# Fitting an antibody to a helix of a Vibrio BON domain

A methionine stands near the end of a helix in the target, a BON domain-containing protein from Vibrio parahaemolyticus. Its flexible, oily side chain shares the helix surface with threonines, branched hydrophobic residues and positive charges, and polar loops lie nearby. The binder is an antibody Fv, made of VH and VL domains.

Target: DSKITTIVKTRLLMDTNVSGTDIDVTTENKTVTLTGKVNSDAEHDLALSIANNTNDVNKVVDKIEVVQ

Starting design: VH: QVQLVQSGAEVKKPGASVKVSCKASGYTFTKYLINWVRQAPGQGLEWMGLIFPSDGDTNYAQKLQGRVTMTTDTSTSTAYMELRSLRSDDTAVYYCARPYKADGLSYWGQGTLVTVSS VL: DIQMTQSPSSLSASVGDRVTITCKASQNILNYLGWYQQKPGKAPKRLIYSASSLDSGVPSRFSGSGSGTEFTLTISNLQPEDFATYYCQQTFDLPLTFGQGTKLEIK

Here is the predicted structure of the unmutated complex.
């Protein structure tokens, strides 16, 4: 689970389209929980896609708020 | 402009340790992780590990676990890689590198040759 | 660990030629694949990210393709400055891994 958290965190930090967003990443039993705030629906979708595309992830729990 | 400037070449004996520095400039040091990659003479590239300067979290290649420590000093925007219990097959050029546009490695330091010989 | 296997290990070609270098992953890595050029005594330079996206300042004669487990780097209209060693790298999972390299020699 710590490897999954590291990969998701790395990708969120490296993708310039979501860099500056306030997203916390936790992983338990291959379930990734994303918590925090983003500025648009596009950033929200991208964050979920990054987590879902990570190796060995079984489920993504979406707790992200879109703020305007 | 982004720059990564590494410390100079080192000659070490087996059993010693080496600590290579990588000073970053031209960007917010805590915003991007730092990877360390090495290349033995005439050989390919080997990923050693990474560090997040923002919180100090690391991930090391399994074969180096226990011998490597990666750290940062955010006040000087400098990353460090220490490799202990050196062996002759640790002779390599050591690079620090930073991502941009995806999670690959866009900006590289100039490399630091570490020679381990008796 | 995800193994990355390049072929060929080396090749020779003439200026103006079109060459193709392949990279095979031991498992599906989606498009998390980059291509790097390295000249003697220099750090690697990234050419391609996300399998097919050209990095800034890289000539359009370089192109990448593929997804899943098989990827190609194509260099069209080969130039003398393209003499180098080329590496693929996957960023799908840790540890990050590189192909063994392909040395391109210009005849």
């Amino acid at each position: 689970d710590s490897k999954i958290t590291t990969i998701v965190k790395t990708r969120l930090l490296m993708d310039t389209n979501v860099s500056g967003t306030d997203i916390d990443v936790t992983t338990e039993n291959k379930t990734v929980t994303l918590t925090g705030k983003v500025n648009s629906d596009a950033e929200h979708d991208l964050a979920l896609s990054i987590a879902n595309n990570t190796n060995d992830v079984n489920k993504v729990v979406d707790k992200i708020e879109v703020v305007q | 402009q982004v720059q990564l400037v590494q410390s100079g070449a080192e000659v070490k004996k087996p059993g010693a340790s080496v600590k290579v520095s990588c000073k970053a400039s031209g960007y917010t040091f805590t915003k991007y992780l730092i990877n360390w990659v090495r290349q033995a003479p005439g050989q390919g590239l080997e990923w050693m590990g990474l560090i997040f300067p923002s919180d100090g979290d690391t991930n090391y290649a399994q074969k180096l676990q226990g011998r490597v420590t990666m750290t940062t000093d955010t006040s000087t925007s400098t990353a460090y890689m220490e490799l202990r219990s050196l062996r002759s097959d640790d002779t390599a050029v050591y690079y620090c590198a930073r991502p941009y546009k995806a999670d690959g490695l866009s900006y590289w330091g100039q490399g630091t040759l570490v020679t381990v010989s008796s | 660990d995800i193994q990355m296997t390049q072929s060929p290990s080396s090749l020779s070609a003439s200026v103006g030629d079109r060459v193709t270098i392949t990279c095979k992953a031991s498992q599906n890595i989606l498009n998390y694949l980059g291509w790097y050029q390295q000249k003697p005594g220099k750090a690697p330079k990234r050419l391609i990210y996300s399998a097919s996206s050209l990095d800034s300042g890289v000539p359009s004669r370089f192109s990448g393709s593929g997804s899943g487990t098989e990827f190609t780097l194509t260099i069209s209209n080969l130039q003398p400055e393209d003499f180098a060693t080329y590496y693929c790298q996957q960023t799908f999972d840790l540890p990050l891994t590189f192909g063994q390299g392909t040395k391109l020699e210009i005849k």

All structures and binding effects described here come from computation, with none measured. Numbering is sequential along each chain. Binder residues carry the prefix VH or VL, and unprefixed residues belong to the target.

At the start, VH Tyr32, VH Pro99 and VH Asp103 surround Met14, while CDR-H2 meets Thr6, Lys9 and Leu13. CDR-L3 reaches Lys3, Thr6, Ile7, Arg11 and Asn55. Each variant is built on, and compared with, the best design so far, called the incumbent.

## The flanks of the helix

The first variant is VL Phe92→Trp. In CDR-L3, the phenylalanine rests against Asn55 while its backbone hydrogen-bonds to Arg11. Judged against the incumbent, the variant's predicted hold on the target is looser. No reliable bound arrangement emerges, so any explanation is tentative, but the larger indole may not fit where the phenyl ring sits.

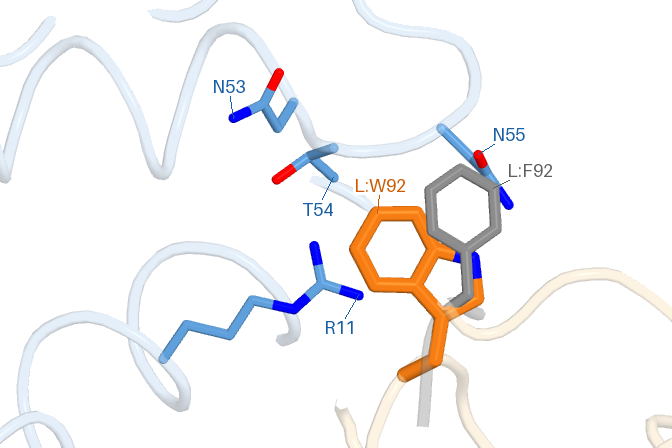
VL Phe92→Trp beside Arg11, Asn53, Thr54 and Asn55, with the old side chain gray, the new one orange and target residues blue. Here and below, any dashes link polar atoms that lie close in one sampled model; the text follows the consensus of the predictions, so the two can differ.

VH Asp57→Ser removes a CDR-H2 carboxylate that forms a salt bridge with Lys9. Taken on its own, the mutation appears binding-neutral in the prediction, and the incumbent stays. Serine only grazes Lys9. VH Asp55 also pairs with that lysine, which may make the lost charge dispensable.

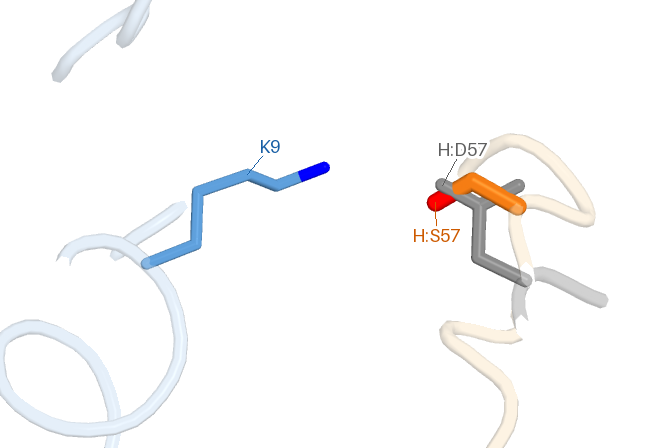
VH Asp57→Ser beside Lys9.

VH Thr58→Ile/VH Leu105→Ser alters residues in CDR-H2 and CDR-H3 that have no stable contact with the target. The predicted binding outcome is a gain, and the variant becomes the incumbent. Neither new side chain engages the target either, but the binder shifts. VH Leu33 and VH Pro99 now pack against Leu13, and VH Asp57 hydrogen-bonds to Thr6. VH Tyr32 leaves Met14, VH Phe52 leaves Thr6, and VH Asp103 loses its salt bridge with Arg11. The benefit is presumably indirect and cannot be assigned to either mutation.

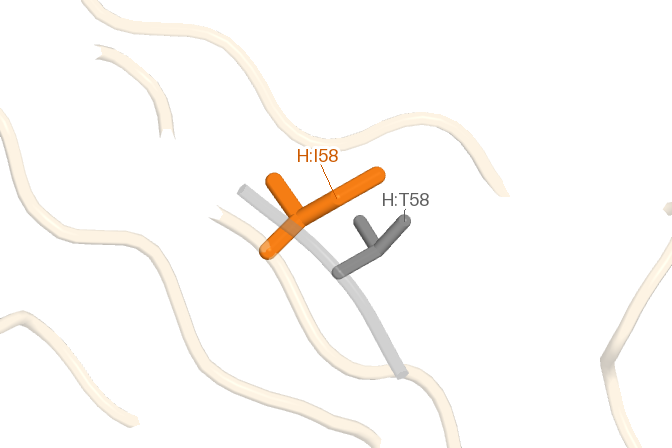
VH Thr58→Ile, with no target residue near enough to be drawn.

## The helix face and its edges

VH Phe52→Trp/VL Tyr49→Ile changes a ring lying across Lys9, Thr10 and Leu13, along with a framework tyrosine that packs against and hydrogen-bonds to Asn17. The predicted effect on binding is unfavorable. Tryptophan keeps Lys9 and Leu13 but loses Thr10, and isoleucine touches Asn17 without a hydrogen bond. Although VH Tyr32 gains Leu13, the larger ring may sit less well on the helix. Either mutation could be responsible.

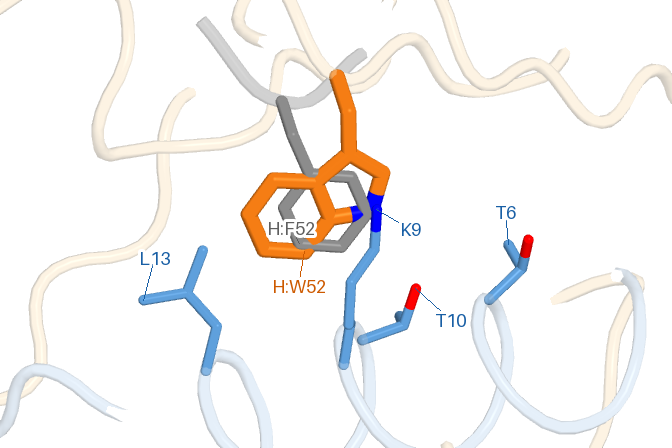
VH Phe52→Trp with Thr6, Lys9, Thr10 and Leu13.

VL Leu94→Ile rearranges a side chain that packs against Thr6 and Ile7. It would seem that this leaves predicted affinity lower. Isoleucine retains Thr6 but loses Ile7. The isomers have the same size and similar hydrophobicity, so shape is the likely cause: isoleucine branches nearer the backbone and presents its bulk differently.

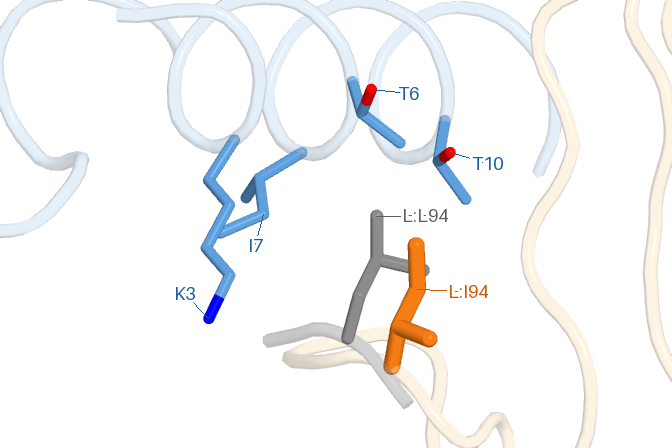
VL Leu94→Ile with Lys3, Thr6, Ile7 and Thr10.

In VH Pro99→Tyr/VL Phe92→Gln, the outgoing proline touches Leu13 and Met14. The phenylalanine packs against Arg11 and Asn55, with a backbone hydrogen bond to the arginine. The variant's modelled grip is looser than the incumbent's. Tyrosine keeps only Met14, glutamine hydrogen-bonds to Arg11 and Asn55, and VL Asp93 gains a salt bridge with Lys3. These polar contacts, which must compete with water, apparently fail to repay the lost packing.

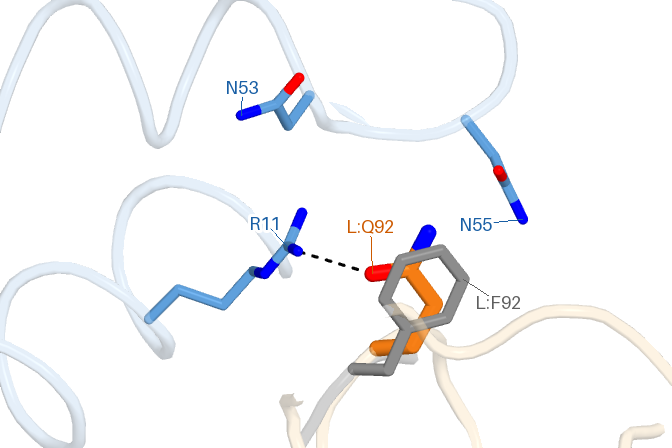
VL Phe92→Gln with Arg11, Asn53 and Asn55.

VH Leu50→Met/VH Asp57→Ile replaces a leucine resting on Thr10 and the aspartate that bonds to Thr6 and Lys9. Together, the mutations appear to disfavor binding in the model. Methionine contacts Thr6 instead of Thr10, and isoleucine merely brushes Thr5, Thr6 and Lys9. The earlier tolerance of serine cautions against blaming the lost salt bridge alone, though that result preceded the binder's shift.

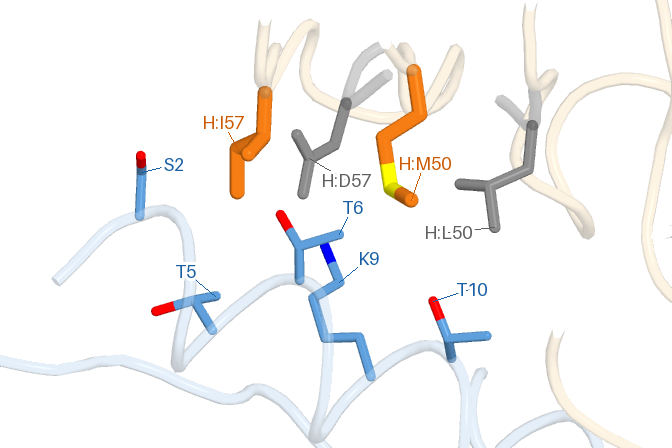
VH Leu50→Met/VH Asp57→Ile with Ser2, Thr5, Thr6, Lys9 and Thr10.

VL Leu94→Lys puts a charge in place of the leucine on Thr6 and Ile7. Relative to the incumbent, the predicted outcome is a large loss. The variant yields no dependable pose. Lysine would plausibly be costly to shield from water against Ile7, and nearby Lys3 could repel it. With the isoleucine result, this suggests that both shape and nonpolar character matter here.

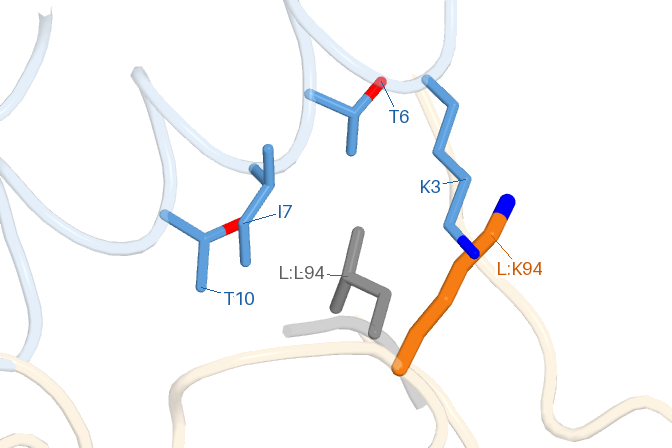
VL Leu94→Lys laid onto the earlier design's pose, with Lys3, Thr6, Ile7 and Thr10.

## Around Arg11 and Met14

VH Leu50→Gly/VL Thr91→Ile removes the leucine side chain on Thr10 and enlarges a threonine that only skims Arg11 and Met14. For binding, the computed effect is unfavorable. Isoleucine packs against Arg11 and Met14 and makes a backbone hydrogen bond to the arginine, but glycine has no lasting contact. VH Phe52 and VH Asn59 engage Thr6, while VH Asp57 loses its hydrogen bond there and VL Phe92 loses its packing on Arg11. A gap over Thr10 may outweigh the additions, although the mutations are not separated.

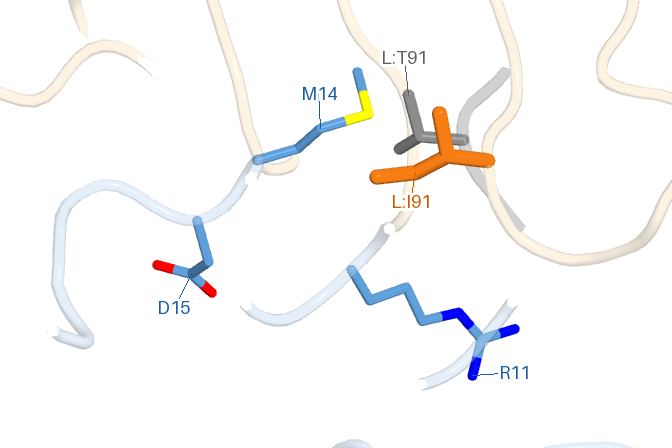
VL Thr91→Ile with Arg11, Met14 and Asp15.

VL Tyr32→Lys/VL Thr91→Ser changes the CDR-L1 tyrosine lying against Arg11 and trims the same lightly engaged threonine. The pair would seem to leave predicted affinity far lower. No trustworthy arrangement of the complex results. Repulsion between the new lysine and Arg11 is a reasonable suspicion, but the serine may contribute too.

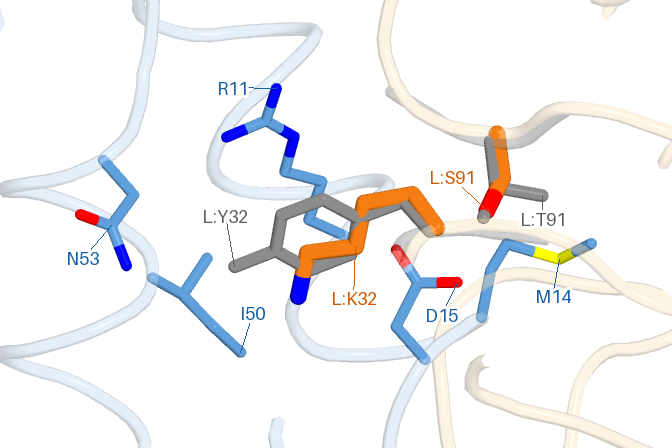
VL Tyr32→Lys/VL Thr91→Ser laid onto the earlier design's pose, with Arg11, Met14, Asp15, Ile50 and Asn53.

VH Tyr32→Asp/VL Tyr32→Asn replaces a tyrosine in each chain. The VH ring lightly touches Leu13 and Thr21, and the VL ring packs against Arg11. Judged against the incumbent, the predicted hold is much firmer, and this variant takes its place. VH Asp32 only grazes Leu13, whereas VL Asn32 hydrogen-bonds to Arg11 and contacts Asp15. VL Asp93 gains a hydrogen bond to Asn55, and VL Leu96 packs against Met14. A small neutral amide may suit these charged neighbors, or shedding bulk may let the binder settle. Neither mutation can take sole credit.

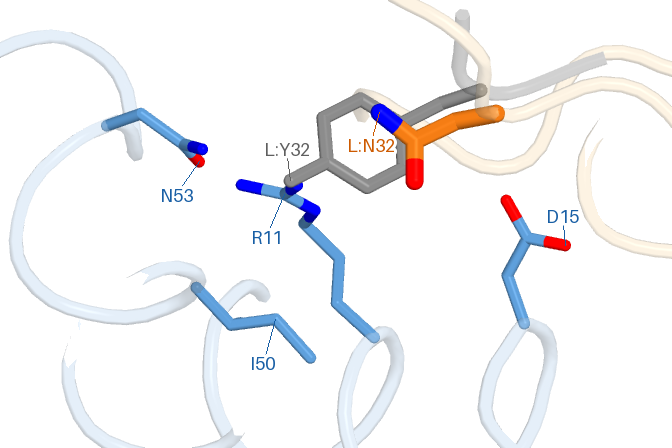
VL Tyr32→Asn with Arg11, Asp15, Ile50 and Asn53.

VL Tyr49→His/VL Leu96→Tyr alters the tyrosine on Asn17 and a CDR-L3 leucine spanning Thr10 and Met14. In the prediction, the pair appears to disfavor binding strongly. Histidine contacts Thr16, and the new tyrosine keeps Thr10 but loses Met14. VH Leu50 also leaves Thr10, and VL Asn32 loses its hydrogen bond to Arg11, despite some new contacts elsewhere. A ring at VL position 96 may crowd the center of the interface, though the histidine's share is unknown.

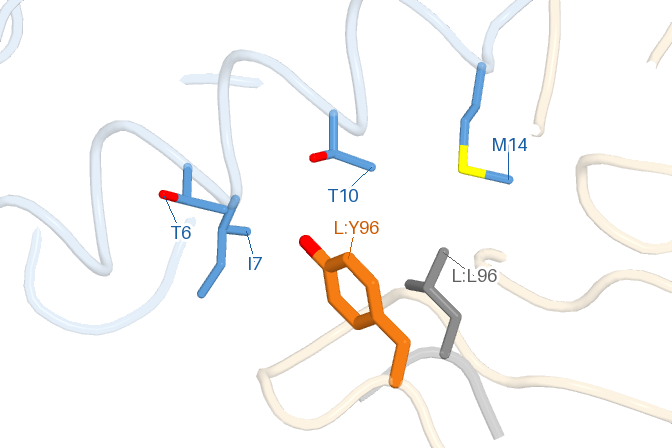
VL Leu96→Tyr with Thr6, Ile7, Thr10 and Met14.

## The polar rim and the end of the helix

VH Asp57→Glu/VL Phe92→Tyr lengthens the acid contacting Thr6 and Lys9 and adds a hydroxyl to the ring on Arg11 and Asn55. The computed binding outcome is a loss. Glutamate preserves the aspartate's contacts. Tyrosine keeps the packing and hydrogen-bonds to Asn55 and the backbone of Asn53, while VL Asp93 loses its bond to Asn55. That exchange may carry a cost, but the contacts do not clearly explain the result.

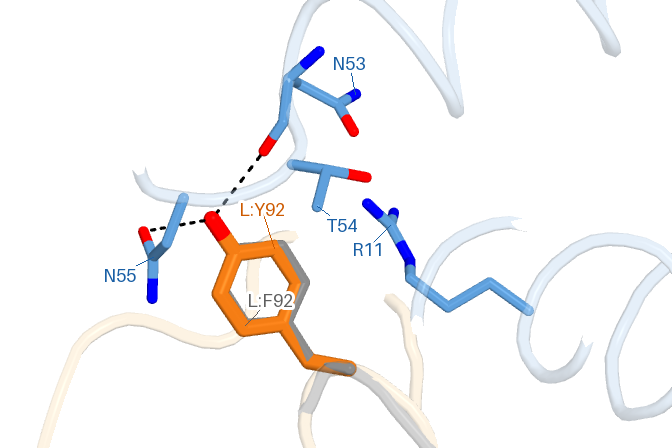
VL Phe92→Tyr with Arg11, Asn53, Thr54 and Asn55.

VH Lys31→Tyr/VL Tyr49→Arg replaces a CDR-H1 lysine salt-bridged to Asp22 and the tyrosine on Asn17. The prediction shows essentially no effect on binding, so the incumbent stays. The new tyrosine packs against Thr21 and forms a backbone-to-backbone hydrogen bond with Gly20, while arginine scarcely reaches Asp15. VH Lys101 gains a hydrogen bond to the Leu13 backbone, but VL Asn32 and VL Ser50 lose contacts with Asp15. Gains and losses may simply cancel.

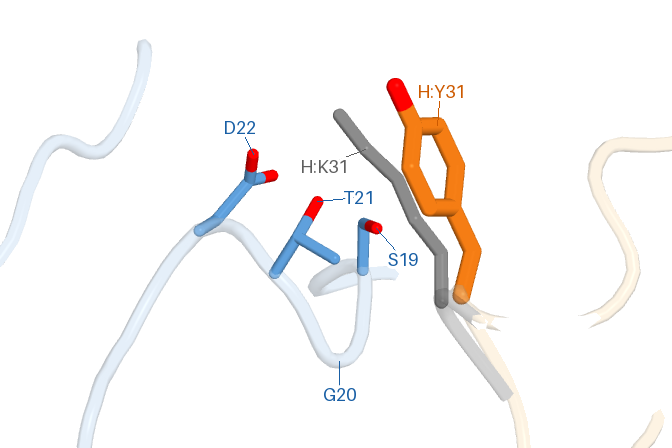
VH Lys31→Tyr with Ser19, Gly20, Thr21 and Asp22.

VH Tyr100→Trp enlarges a CDR-H3 ring that rests on Asn17. This seems to leave predicted affinity where it was, and the mutation is not kept. Tryptophan touches Thr16 as well as Asn17. The polar loop apparently has room for a larger ring but offers little reward for covering it.

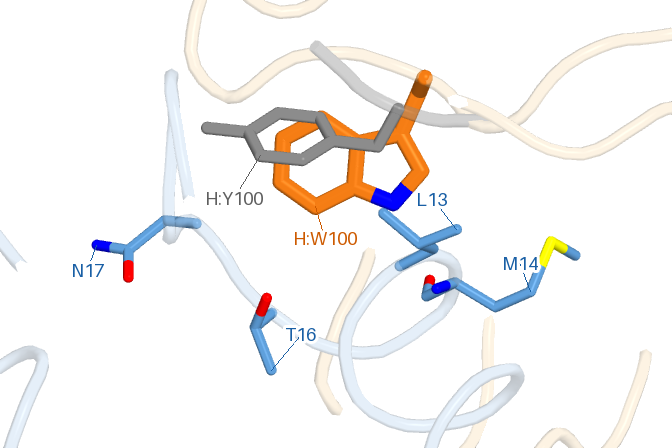
VH Tyr100→Trp with Leu13, Met14, Thr16 and Asn17.

VL Tyr49→Asn shortens the framework side chain packed against Asn17. The variant's predicted hold is firmer, making it the incumbent. Asparagine barely meets Thr16 and Asn17, yet VL Arg46 now hydrogen-bonds to Thr16, VH Lys101 bonds to the Leu13 backbone, and VL Phe92 packs against Asn53. VL Asn32 loses its contacts with Arg11 and Asp15, and VH Asp57 packs less against Thr6. The small polar residue probably helps by letting its neighbors approach. Isoleucine, histidine and arginine appeared here only alongside other mutations, so their individual effects remain unknown.

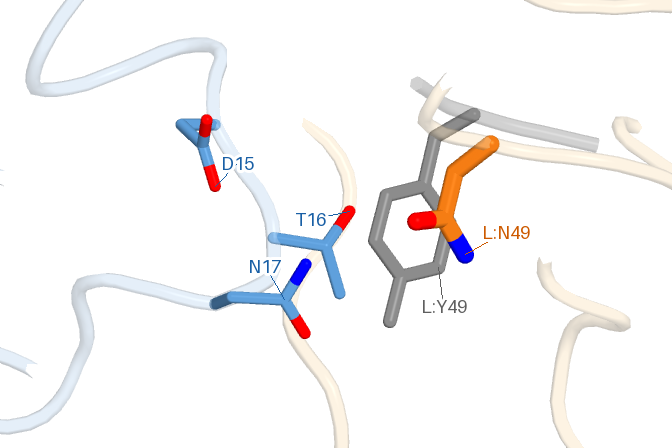
VL Tyr49→Asn with Asp15, Thr16 and Asn17.

VH Pro99→Val/VH Ala102→Lys changes the proline on Leu13 and Met14 and an alanine that just reaches Thr16. Taken together, they appear to disfavor binding in the model. Valine keeps only Met14, and lysine finds no steady partner. VH Lys101 trades its hydrogen bond to the Leu13 backbone for packing on Met14 and Asp15, VL Arg46 releases Thr16, and VL Leu96 leaves Thr10. As with tyrosine earlier, replacing proline coincides with losing Leu13. Its rigid ring may help shape CDR-H3, though neither variant tests this alone.

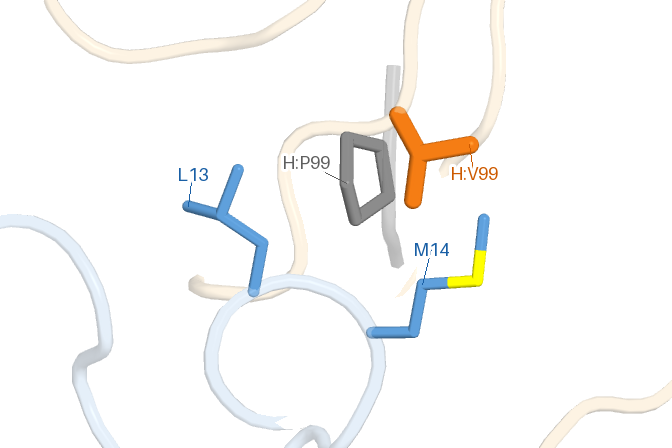
VH Pro99→Val with Leu13 and Met14.

## What the target wants from a binder

The best design overall carries VH Tyr32→Asp/VH Thr58→Ile/VH Leu105→Ser/VL Tyr32→Asn/VL Tyr49→Asn. It is predicted to bind far better than the starting design, with a confidently modelled interface.

Final design: VH: QVQLVQSGAEVKKPGASVKVSCKASGYTFTKDLINWVRQAPGQGLEWMGLIFPSDGDINYAQKLQGRVTMTTDTSTSTAYMELRSLRSDDTAVYYCARPYKADGSSYWGQGTLVTVSS VL: DIQMTQSPSSLSASVGDRVTITCKASQNILNNLGWYQQKPGKAPKRLINSASSLDSGVPSRFSGSGSGTEFTLTISNLQPEDFATYYCQQTFDLPLTFGQGTKLEIK

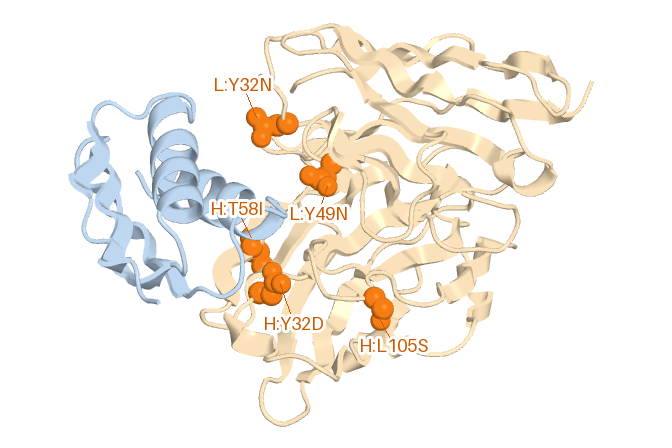
The whole final complex, with the target pale blue, the binder pale orange and side chains that differ from the start as orange spheres.

The predictions favor closely fitted nonpolar side chains along the helix. VL Leu94 covers Thr6 and Ile7, while VH Leu33, VH Leu50, VH Phe52, VH Pro99 and VL Leu96 share Thr10, Leu13 and Met14. VL Phe92 lies against Arg11 and Asn53. The case for leucine at VL 94 and phenylalanine at VL 92 rests on single mutations; the other tested preferences come from pairs.

Around this core, the modelled complex uses complementary polar groups. VH Asp55 and VH Asp57 face Lys9, VH Lys31 faces Asp22, and VL Arg46, VL Asp93 and VH Lys101 hydrogen-bond to Thr16, Asn55 and the Leu13 backbone, respectively. Some of these contacts appear replaceable. The predictions also favor small polar residues over tyrosine at VL 49 and, jointly, at VH 32 and VL 32, even though none is a major contact in the final complex.

They argue against larger rings in the core, stripping the side chain that covers Thr10, and placing lysine against Ile7 or, less certainly, Arg11. Extra hydrogen bonds at the rim are not expected to make up for poorer packing on the helix.